Nanobody swaps against a sigma-70 region 4 domain-containing protein from Bacillaceae

The target is an RNA polymerase sigma-70 region 4 domain-containing protein from Bacillaceae, and the binder is a nanobody.

Target sequence: MVQGTMSAFEYFVKQLDYQVQTLEMILSMKEEGKSVEEISEFVGVSPTEVNKARPKHLEVAKEDLNRYQRRLKRGL
Starting nanobody, the first baseline: EVQLVESGGGVVQPGGSLRLSCAASGSISSSSRMAWYRQAPGKQRELVALIISSGKSYSADSVKGRFTISRVNAKDTVYLQMNSLRPEDTALYYCYMFQKEGGIHLQYWGQGTLVTVSS

Predicted complex (target, then binder):
């Protein structure tokens, strides 16, 4: 279910935010040496998604999120 | 829908302690995961701690041994106990919740509570 009656652009930005948070959680725990199984449990994602996560994915997602969040706040 | 309200921020000296609270209300599922993030001026938002519905918890290495996330009275209120505070802990602290419902991820952010560690 979509979060209420938000606009498509607001929903898109919130989905990017979810992606950034998920990648950050995964990568932080990987750096600390947590197992794929443990990360999967904490974050609530598949082991495949844990294995595929790379720092570049987080970097790109953060850049996109920042760009679009500024646009959302300006109403454009 | 879920609403998150943080409280407990303030100004404290290095070495001091604070306890942040996040009260969640609304349709909270048994699959809910709650976290604290922080964002310092000019820096990216970062994960601080995470707690899942079983009560199992995680803290980032940067705060490990100093910050503890906990939950009392089921999953409606989450705390972040911050001990041995340092100037670099100064940030806006956000409560974050995500849960899965019918194969769809729902996520919520609080408005943030400011923590300033300064002598």
């Amino acid at each position: 279910m979509v979060q209420g009656t938000m606009s498509a652009f607001e929903y898109f930005v919130k989905q990017l935010d979810y992606q950034v948070q998920t990648l950050e959680m995964i990568l932080s725990m990987k750096e600390e040496g947590k197992s794929v199984e443990e990360i999967s449990e904490f974050v609530g994602v598949s082991p495949t998604e844990v294995n595929k996560a790379r720092p570049k994915h987080l970097e790109v997602a953060k850049e996109d999120l920042n760009r679009y969040q500024r646009r959302l706040k300006r109403g454009l | 829908e879920v609403q998150l309200v943080e409280s407990g921020g303030g100004v404290v000296q290095p070495g001091g302690s604070l306890r942040l609270s996040c009260a969640a209300s609304g349709s909270i599922s048994s699959s809910s995961r709650m976290a604290w993030y922080r964002q310092a001026p000019g820096k990216q938002r970062e994960l601080v701690a995470l707690i899942i519905s079983s009560g199992k918890s995680y803290s980032a290495d940067s705060v490990k041994g100093r910050f503890t996330i906990s939950r009392v009275n089921a999953k409606d209120t989450v705390y972040l106990q911050m001990n041995s505070l340092r100037p670099e802990d100064t940030a806006l602290y956000y409560c974050y919740m995500f849960q899965k419902e019918g194969g769809i991820h729902l996520q919520y952010w609080g408005q943030g509570t400011l923590v300033t560690v300064s002598s």

Both the structures and the verdicts on binding here are computed, the verdicts being derived from the predicted complexes; nothing has been measured.

The first candidate carries I52H, in the binder's second variable loop, CDR2 (numbering simply runs along each chain). The swap is predicted to be deleterious, by a plain margin. In the baseline, Ile52 rests against the target's Glu41 and Phe42. The model cannot place His52 with any certainty, so no replacement contact can be read from it. A likely reason is polarity: histidine is a poorer match than isoleucine for a contact that includes a phenylalanine. The baseline is unchanged.

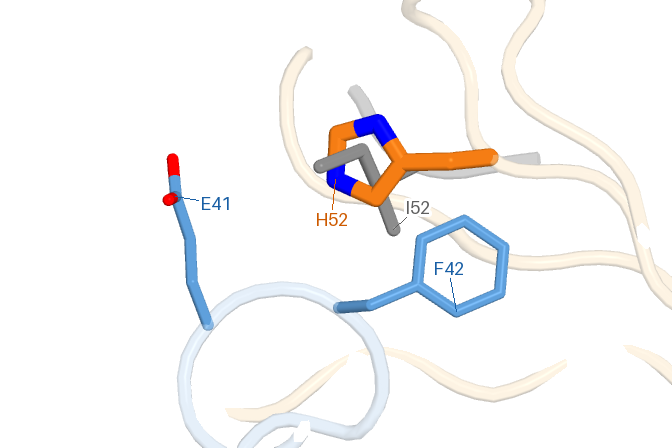
I52H in close-up, with the old side chain in gray, the new one in orange and the target's Glu41 and Phe42 in blue. Here and below, any dashes link polar atoms that lie close in one sampled model; some don't hold up in repeat predictions, and the text doesn't count them.

The next candidate carries L50Y, also in CDR2. It scores far below the baseline and is not kept. Leu50 sits against the target's Met25 and Phe42, a greasy contact on both sides. Tyr50 has no reliable position in the predicted complex. Tyrosine is much larger than leucine, and the loss probably reflects a site with little room for the extra bulk.

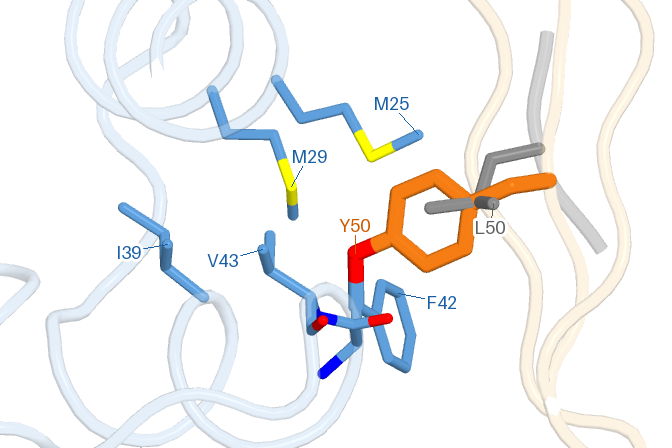
L50Y in close-up, with the target's Met25, Met29, Ile39, Phe42 and Val43.

L106I follows, in the third variable loop, CDR3. This swap is predicted to be neutral, and the baseline stays. Leu106 makes no lasting contact with the target, and Ile106 only grazes the target's Gln15. Around it, the binder's Ile104 gains a contact with the target's Tyr11, while two interactions disappear: the salt bridge from the binder's Arg45 to the target's Asp17, and the hydrogen bond from the Gln107 side chain to the backbone of the target's Lys14. Leucine and isoleucine are alike in size and greasiness, which fits the small effect.

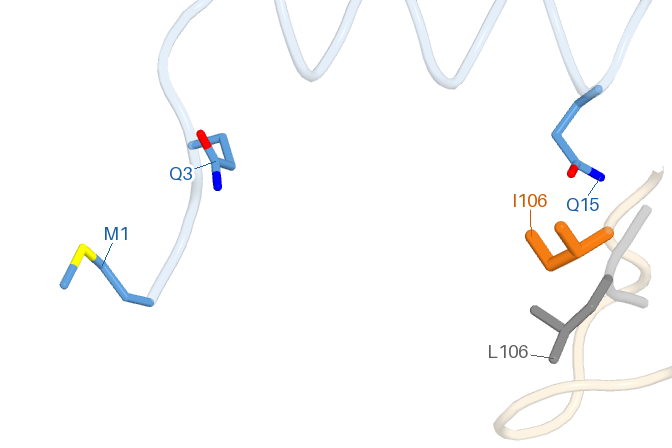
L106I in close-up, with the target's Met1, Gln3 and Gln15.

Another candidate pairs I52P with S57T, both in CDR2. Together they are predicted to be harmful, to a plain degree, so neither is carried forward. Ile52 again gives up its contact with the target's Glu41 and Phe42, and Ser57, which only just reaches Phe42, becomes threonine. Neither new residue is placed with confidence. Proline is greasy but rigid, and it lacks isoleucine's branched side chain, which may be why it is a poor stand-in. The pair alone cannot show how much Thr57 contributes.

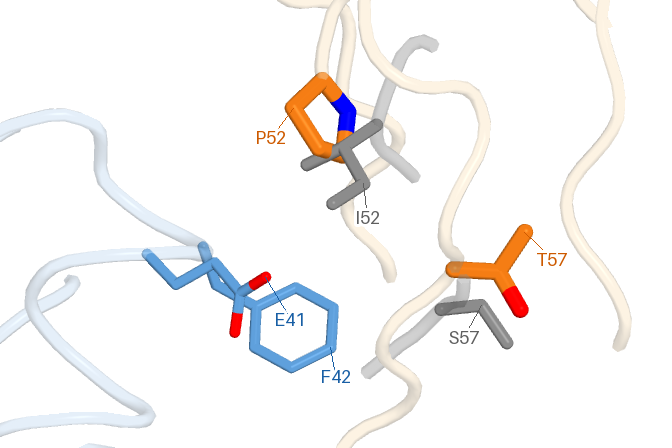
I52P and S57T in close-up, with the target's Glu41 and Phe42.

Q107H comes next, near the end of CDR3. It scores above the baseline and becomes the new one. The Gln107 side chain hydrogen-bonds to the backbone of the target's Lys14 and Tyr18 and lies against Tyr18. His107 keeps a side-chain hydrogen bond to the Lys14 backbone, adds one from its own backbone to Lys14, and touches Lys14, Asp17 and Tyr18. The salt bridge between the binder's Arg45 and Asp17 is lost along the way. The wider contact made by histidine's aromatic ring may outweigh that loss.

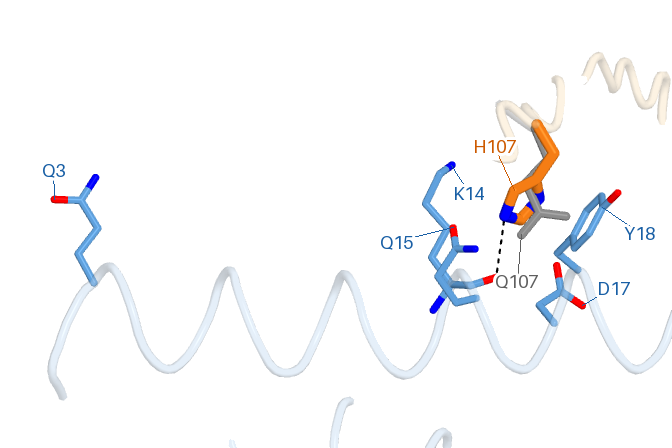
Q107H in close-up, with the target's Gln3, Lys14, Gln15, Asp17 and Tyr18.

On this baseline, a candidate carries H105Y, also in CDR3. The swap is predicted to be neutral and is not adopted. His105 lies against the target's Tyr18, and Tyr105 does the same while its side chain gains a hydrogen bond to the backbone of the target's Gly44. In exchange, the binder's His107 loses its backbone hydrogen bond to Lys14. One aromatic ring replaces another, and the gain and the loss may roughly cancel.

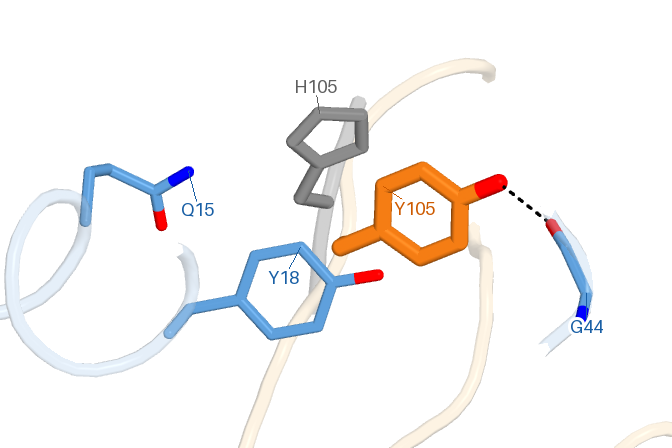
H105Y in close-up, with the target's Gln15, Tyr18 and Gly44.

The following candidate combines Y96F and K100L, both in CDR3. It scores plainly below the baseline, which stays in place. Phe96 holds the same contacts as Tyr96, against the target's Gln21 and Met25, and residue 100 has no lasting contact either before or after. The one listed loss is the backbone hydrogen bond from His107 to the target's Lys14. The swaps remove a hydroxyl group and a positive charge, but the contacts do not show which of these matters.

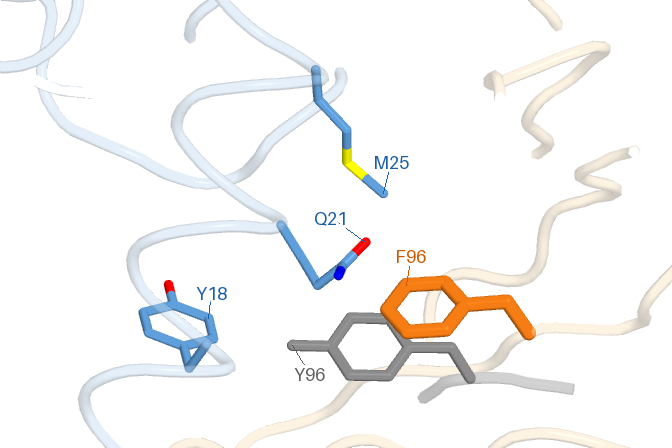
Y96F in close-up, with the target's Tyr18, Gln21 and Met25.

R33K, in the first variable loop, CDR1, is then joined to H105Y. The pair is predicted to be deleterious, plainly so, and is dropped. The Arg33 side chain hydrogen-bonds to the backbone of the target's Glu41 and Phe42 and rests on Val43; Lys33 keeps only the bond to Phe42. Tyr105 still meets Tyr18, and His107 again loses its backbone bond to Lys14. Because H105Y alone is neutral on this same baseline, the harm probably comes mostly from R33K. Lysine keeps the positive charge but has fewer groups able to hydrogen-bond.

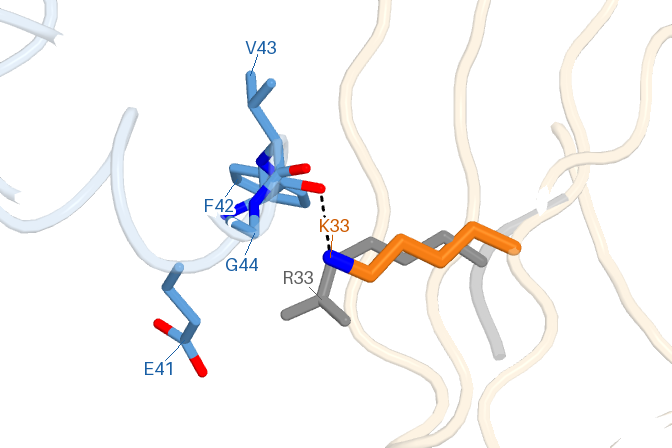
R33K in close-up, with the target's Glu41, Phe42, Val43 and Gly44.

L50V and Y58N arrive together in CDR2. This candidate scores far below the baseline and is set aside. Leu50 lies against the target's Phe42, while Tyr58 covers Met29, Glu32, Lys34 and Phe42 and hydrogen-bonds to Glu32. Neither Val50 nor Asn58 settles into a trustworthy position. Both replacements are smaller, and asparagine has no aromatic ring, so lost contact surface is a reasonable explanation. How the harm divides between them is unknown.

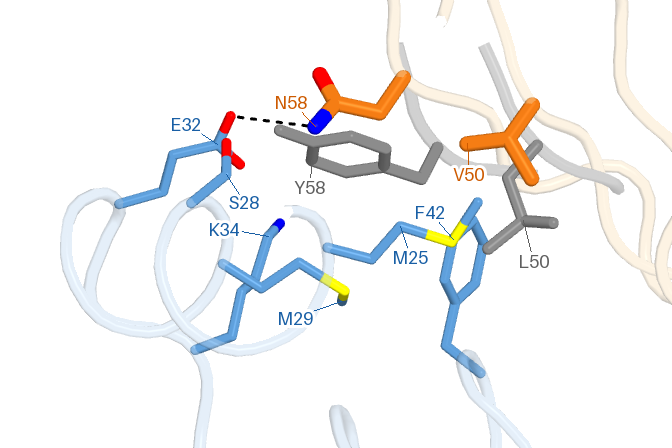
L50V and Y58N in close-up, with the target's Met25, Ser28, Met29, Glu32, Lys34 and Phe42.

A further candidate joins K56V in CDR2 to H105W in CDR3. The combination is predicted to be strongly deleterious, and the baseline holds. Lys56 forms a salt bridge with the target's Glu41 and also touches Phe42; His105 lies against Tyr18. Both new side chains are left without a dependable placement. Valine carries no charge and so cannot replace the salt bridge, which is the likeliest source of trouble, though the larger Trp105 may share the blame.

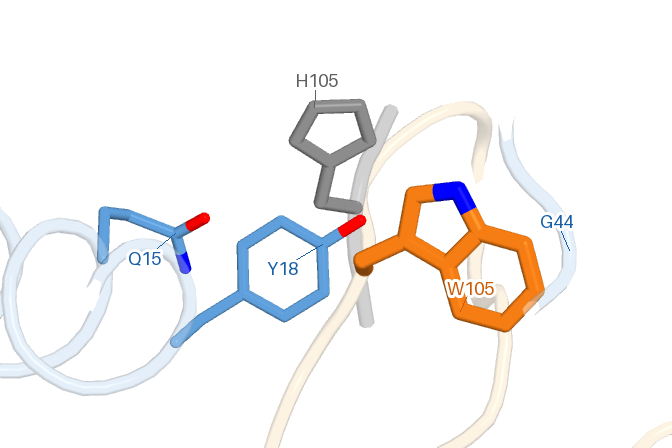
H105W in close-up, with the target's Gln15, Tyr18 and Gly44.

K56S and S57A, neighbours in CDR2, are swapped at once. They too score far below the baseline and go no further. Lys56 again gives up its salt bridge with the target's Glu41 and its contact with Phe42, while residue 57 starts with only a glancing touch on Phe42. Neither Ser56 nor Ala57 is confidently placed. Serine is short and uncharged, so the missing charge pair is again a plausible cause, but S57A is not tested separately.

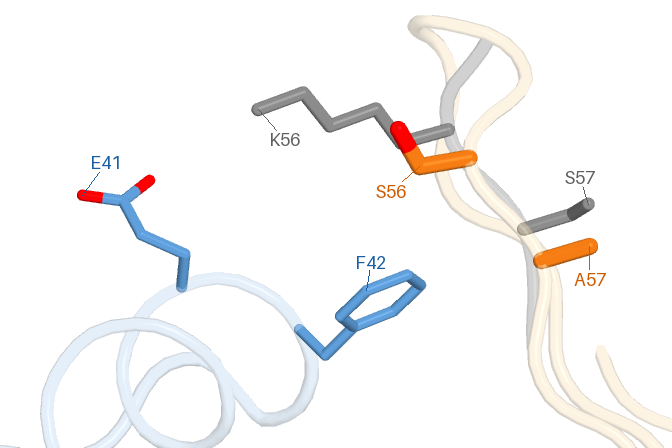
K56S and S57A in close-up, with the target's Glu41 and Phe42.

I52Q returns to the middle of CDR2 as a single swap. It is predicted to be harmful by a large margin, leaving the baseline as it was. Ile52 sits on the target's Glu41 and Phe42, and Gln52 cannot be positioned reliably there. Glutamine is polar where isoleucine is greasy, so the contact with Phe42 probably suffers, as it may with histidine.

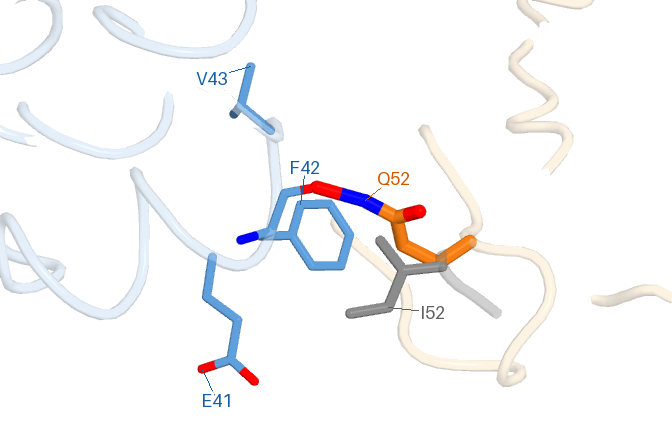
I52Q in close-up, with the target's Glu41, Phe42 and Val43.

The next pair is A35V, in CDR1, and Y58L, in CDR2. The candidate scores far below the baseline and is rejected. Ala35 scarcely reaches the target's Met25, whereas Tyr58 has its broad contact with Met29, Glu32, Lys34 and Phe42 plus the hydrogen bond to Glu32. The model is unsure of both replacements. Leucine is greasy, but it has neither an aromatic ring nor a hydroxyl, so it cannot make that hydrogen bond. A35V may add to the damage.

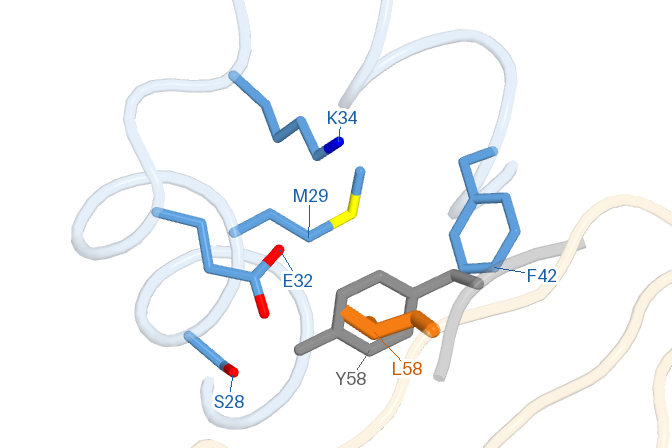
Y58L in close-up, with the target's Ser28, Met29, Glu32, Lys34 and Phe42.

S57K is made on its own in CDR2. It is predicted to be strongly deleterious and is not carried forward. Ser57 only skims the target's Phe42, so there is little contact to lose, and Lys57 has no dependable position. The problem more likely lies in what is added: a long, positively charged side chain in place of a small neutral one.

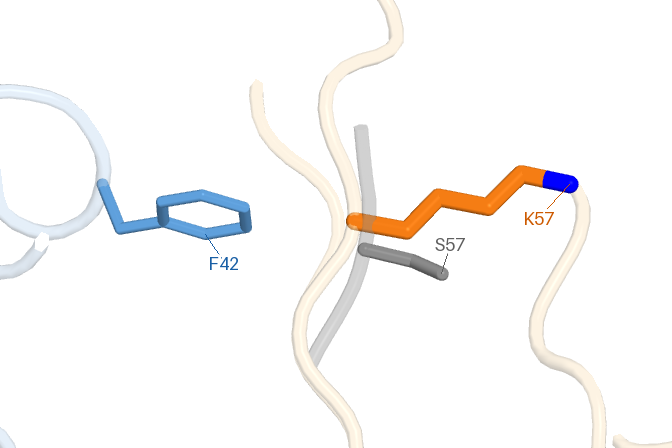
S57K in close-up, with the target's Phe42.

Y96L revisits CDR3. This swap scores plainly below the baseline, so Tyr96 stays. Tyr96 lies against the target's Gln21 and Met25, and Leu96 only grazes them. Elsewhere, the Arg33 side chain exchanges its hydrogen bonds to the backbone of Glu41 and Phe42 for one to that of Val43, and the bond between the binder's Gln44 and the target's Lys62 is lost. New contacts from Phe98 to Gln21 and from Ile104 to Tyr11 do not make up the difference. Leucine's smaller, non-aromatic side chain probably accounts for the weakened contact.

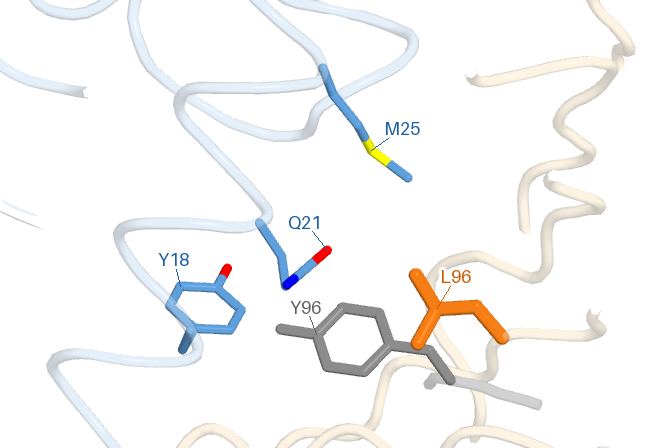
Y96L in close-up, with the target's Tyr18, Gln21 and Met25.

L106V comes next in CDR3. It is predicted to be beneficial and becomes the new baseline. Neither Leu106 nor Val106 has a lasting contact with the target, and no other contact is seen to change. Valine is a little smaller and still greasy, but the contacts offer no explanation for the gain.

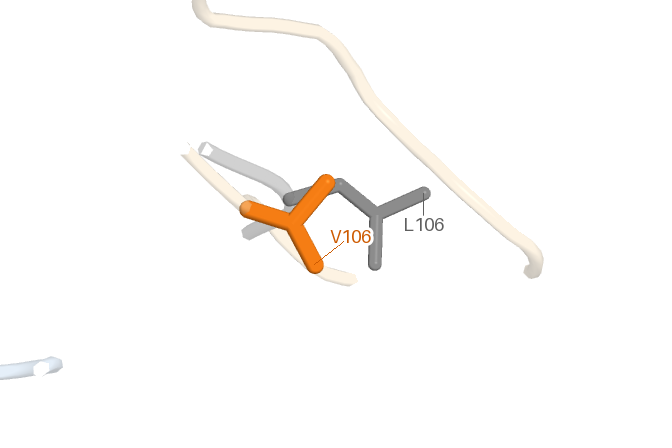
L106V in close-up, where no target residue is close enough to be drawn.

I104V makes a similarly small change two positions earlier. The candidate scores far below the baseline and is discarded. Residue 104 has no lasting contact with the target before or after the swap. The only listed difference is that the binder's Lys64 no longer sits near the target's Lys34. Separating two positive charges should help if anything, so the size of the loss remains unexplained.

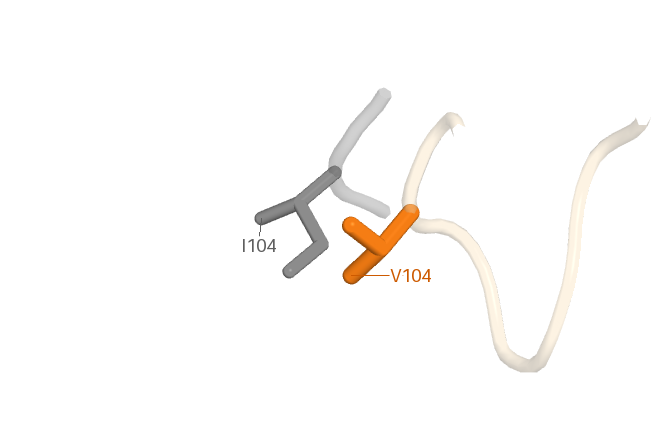
I104V in close-up, where no target residue is close enough to be drawn.

S57T, in CDR2, is now paired with H107A, in CDR3. Together they are predicted to be beneficial, and both enter the baseline. Thr57 grazes the target's Phe42 just as Ser57 did. His107 has hydrogen bonds to Lys14 and Asp17 and touches Lys14, Asp17 and Tyr18; Ala107 keeps a backbone-to-backbone hydrogen bond with Lys14 and its contacts with Asp17 and Tyr18. Nearby, Ile104 now meets Gln15, and Val106 meets Tyr11 and Lys14, while Phe98 loses Val43 and His105 loses a hydrogen bond to Tyr18. The small alanine may let its neighbours sit closer, but the two swaps are not separated.

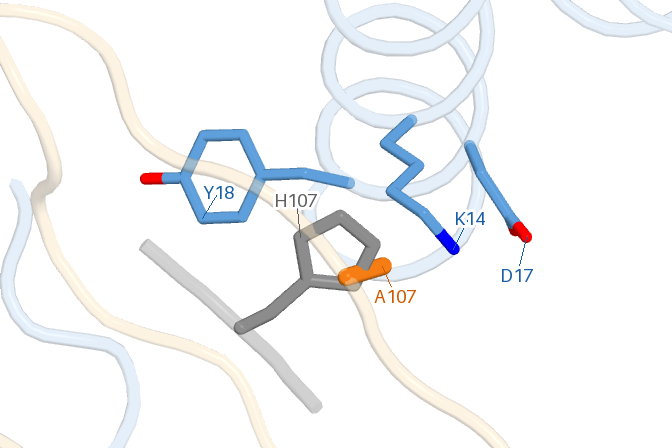
H107A in close-up, with the target's Lys14, Asp17 and Tyr18.

This last baseline is the best design overall, and it is predicted to be far better than the starting nanobody. It differs from the start by S57T, L106V and Q107A, the last reached by way of histidine.

Best design: EVQLVESGGGVVQPGGSLRLSCAASGSISSSSRMAWYRQAPGKQRELVALIISSGKTYSADSVKGRFTISRVNAKDTVYLQMNSLRPEDTALYYCYMFQKEGGIHVAYWGQGTLVTVSS

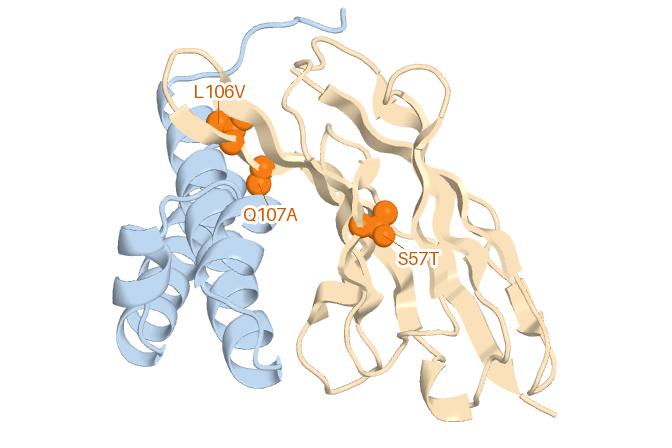
The whole final complex, with the target in pale blue, the binder in pale orange and the side chains that differ from the start as orange spheres.

What this target wants from a binder, as far as the predictions go, is a CDR2 that fits closely around its Phe42 and Glu41. Position 52 favors isoleucine: polar histidine and glutamine both lose, and so does proline, though proline came with S57T. Position 50 favors leucine, since tyrosine is strongly disfavored, and valine fails too, in company with Y58N. Position 56 favors lysine, whose positive charge pairs with Glu41; both uncharged replacements score far lower, each alongside a second swap. Position 58 favors tyrosine, which combines a broad aromatic contact with a hydrogen bond to Glu32, although both of its replacements were also tested in pairs. Position 57 is best kept small and neutral. Lysine there is strongly disfavored, while threonine appears in the best design but was never tested alone.

In CDR1, arginine at position 33 looks preferable to lysine because it holds the backbone at both Glu41 and Phe42. In CDR3, tyrosine at position 96 is favored against Gln21 and Met25; leucine is worse, and phenylalanine is worse in a pair that leaves the cause open. Position 105 accepts histidine or tyrosine about equally, while tryptophan was seen only beside a damaging change at position 56. Position 107 gains from glutamine to histidine, and gains again with alanine when S57T is present, so a large side chain is not essential there. At position 106, valine is favored and isoleucine was neutral in an earlier background. Isoleucine is worth keeping at position 104, even though the contacts do not say why.

The predictions therefore favor leaving the greasy, aromatic and charged anchors of CDR2 alone and looking for gains near the end of CDR3, where small side chains can be accommodated. The changes to avoid are polar groups at position 52, loss of the positive charge at position 56, and added bulk or charge at positions 50 and 57. Whether any of these designs binds the real protein is still unknown.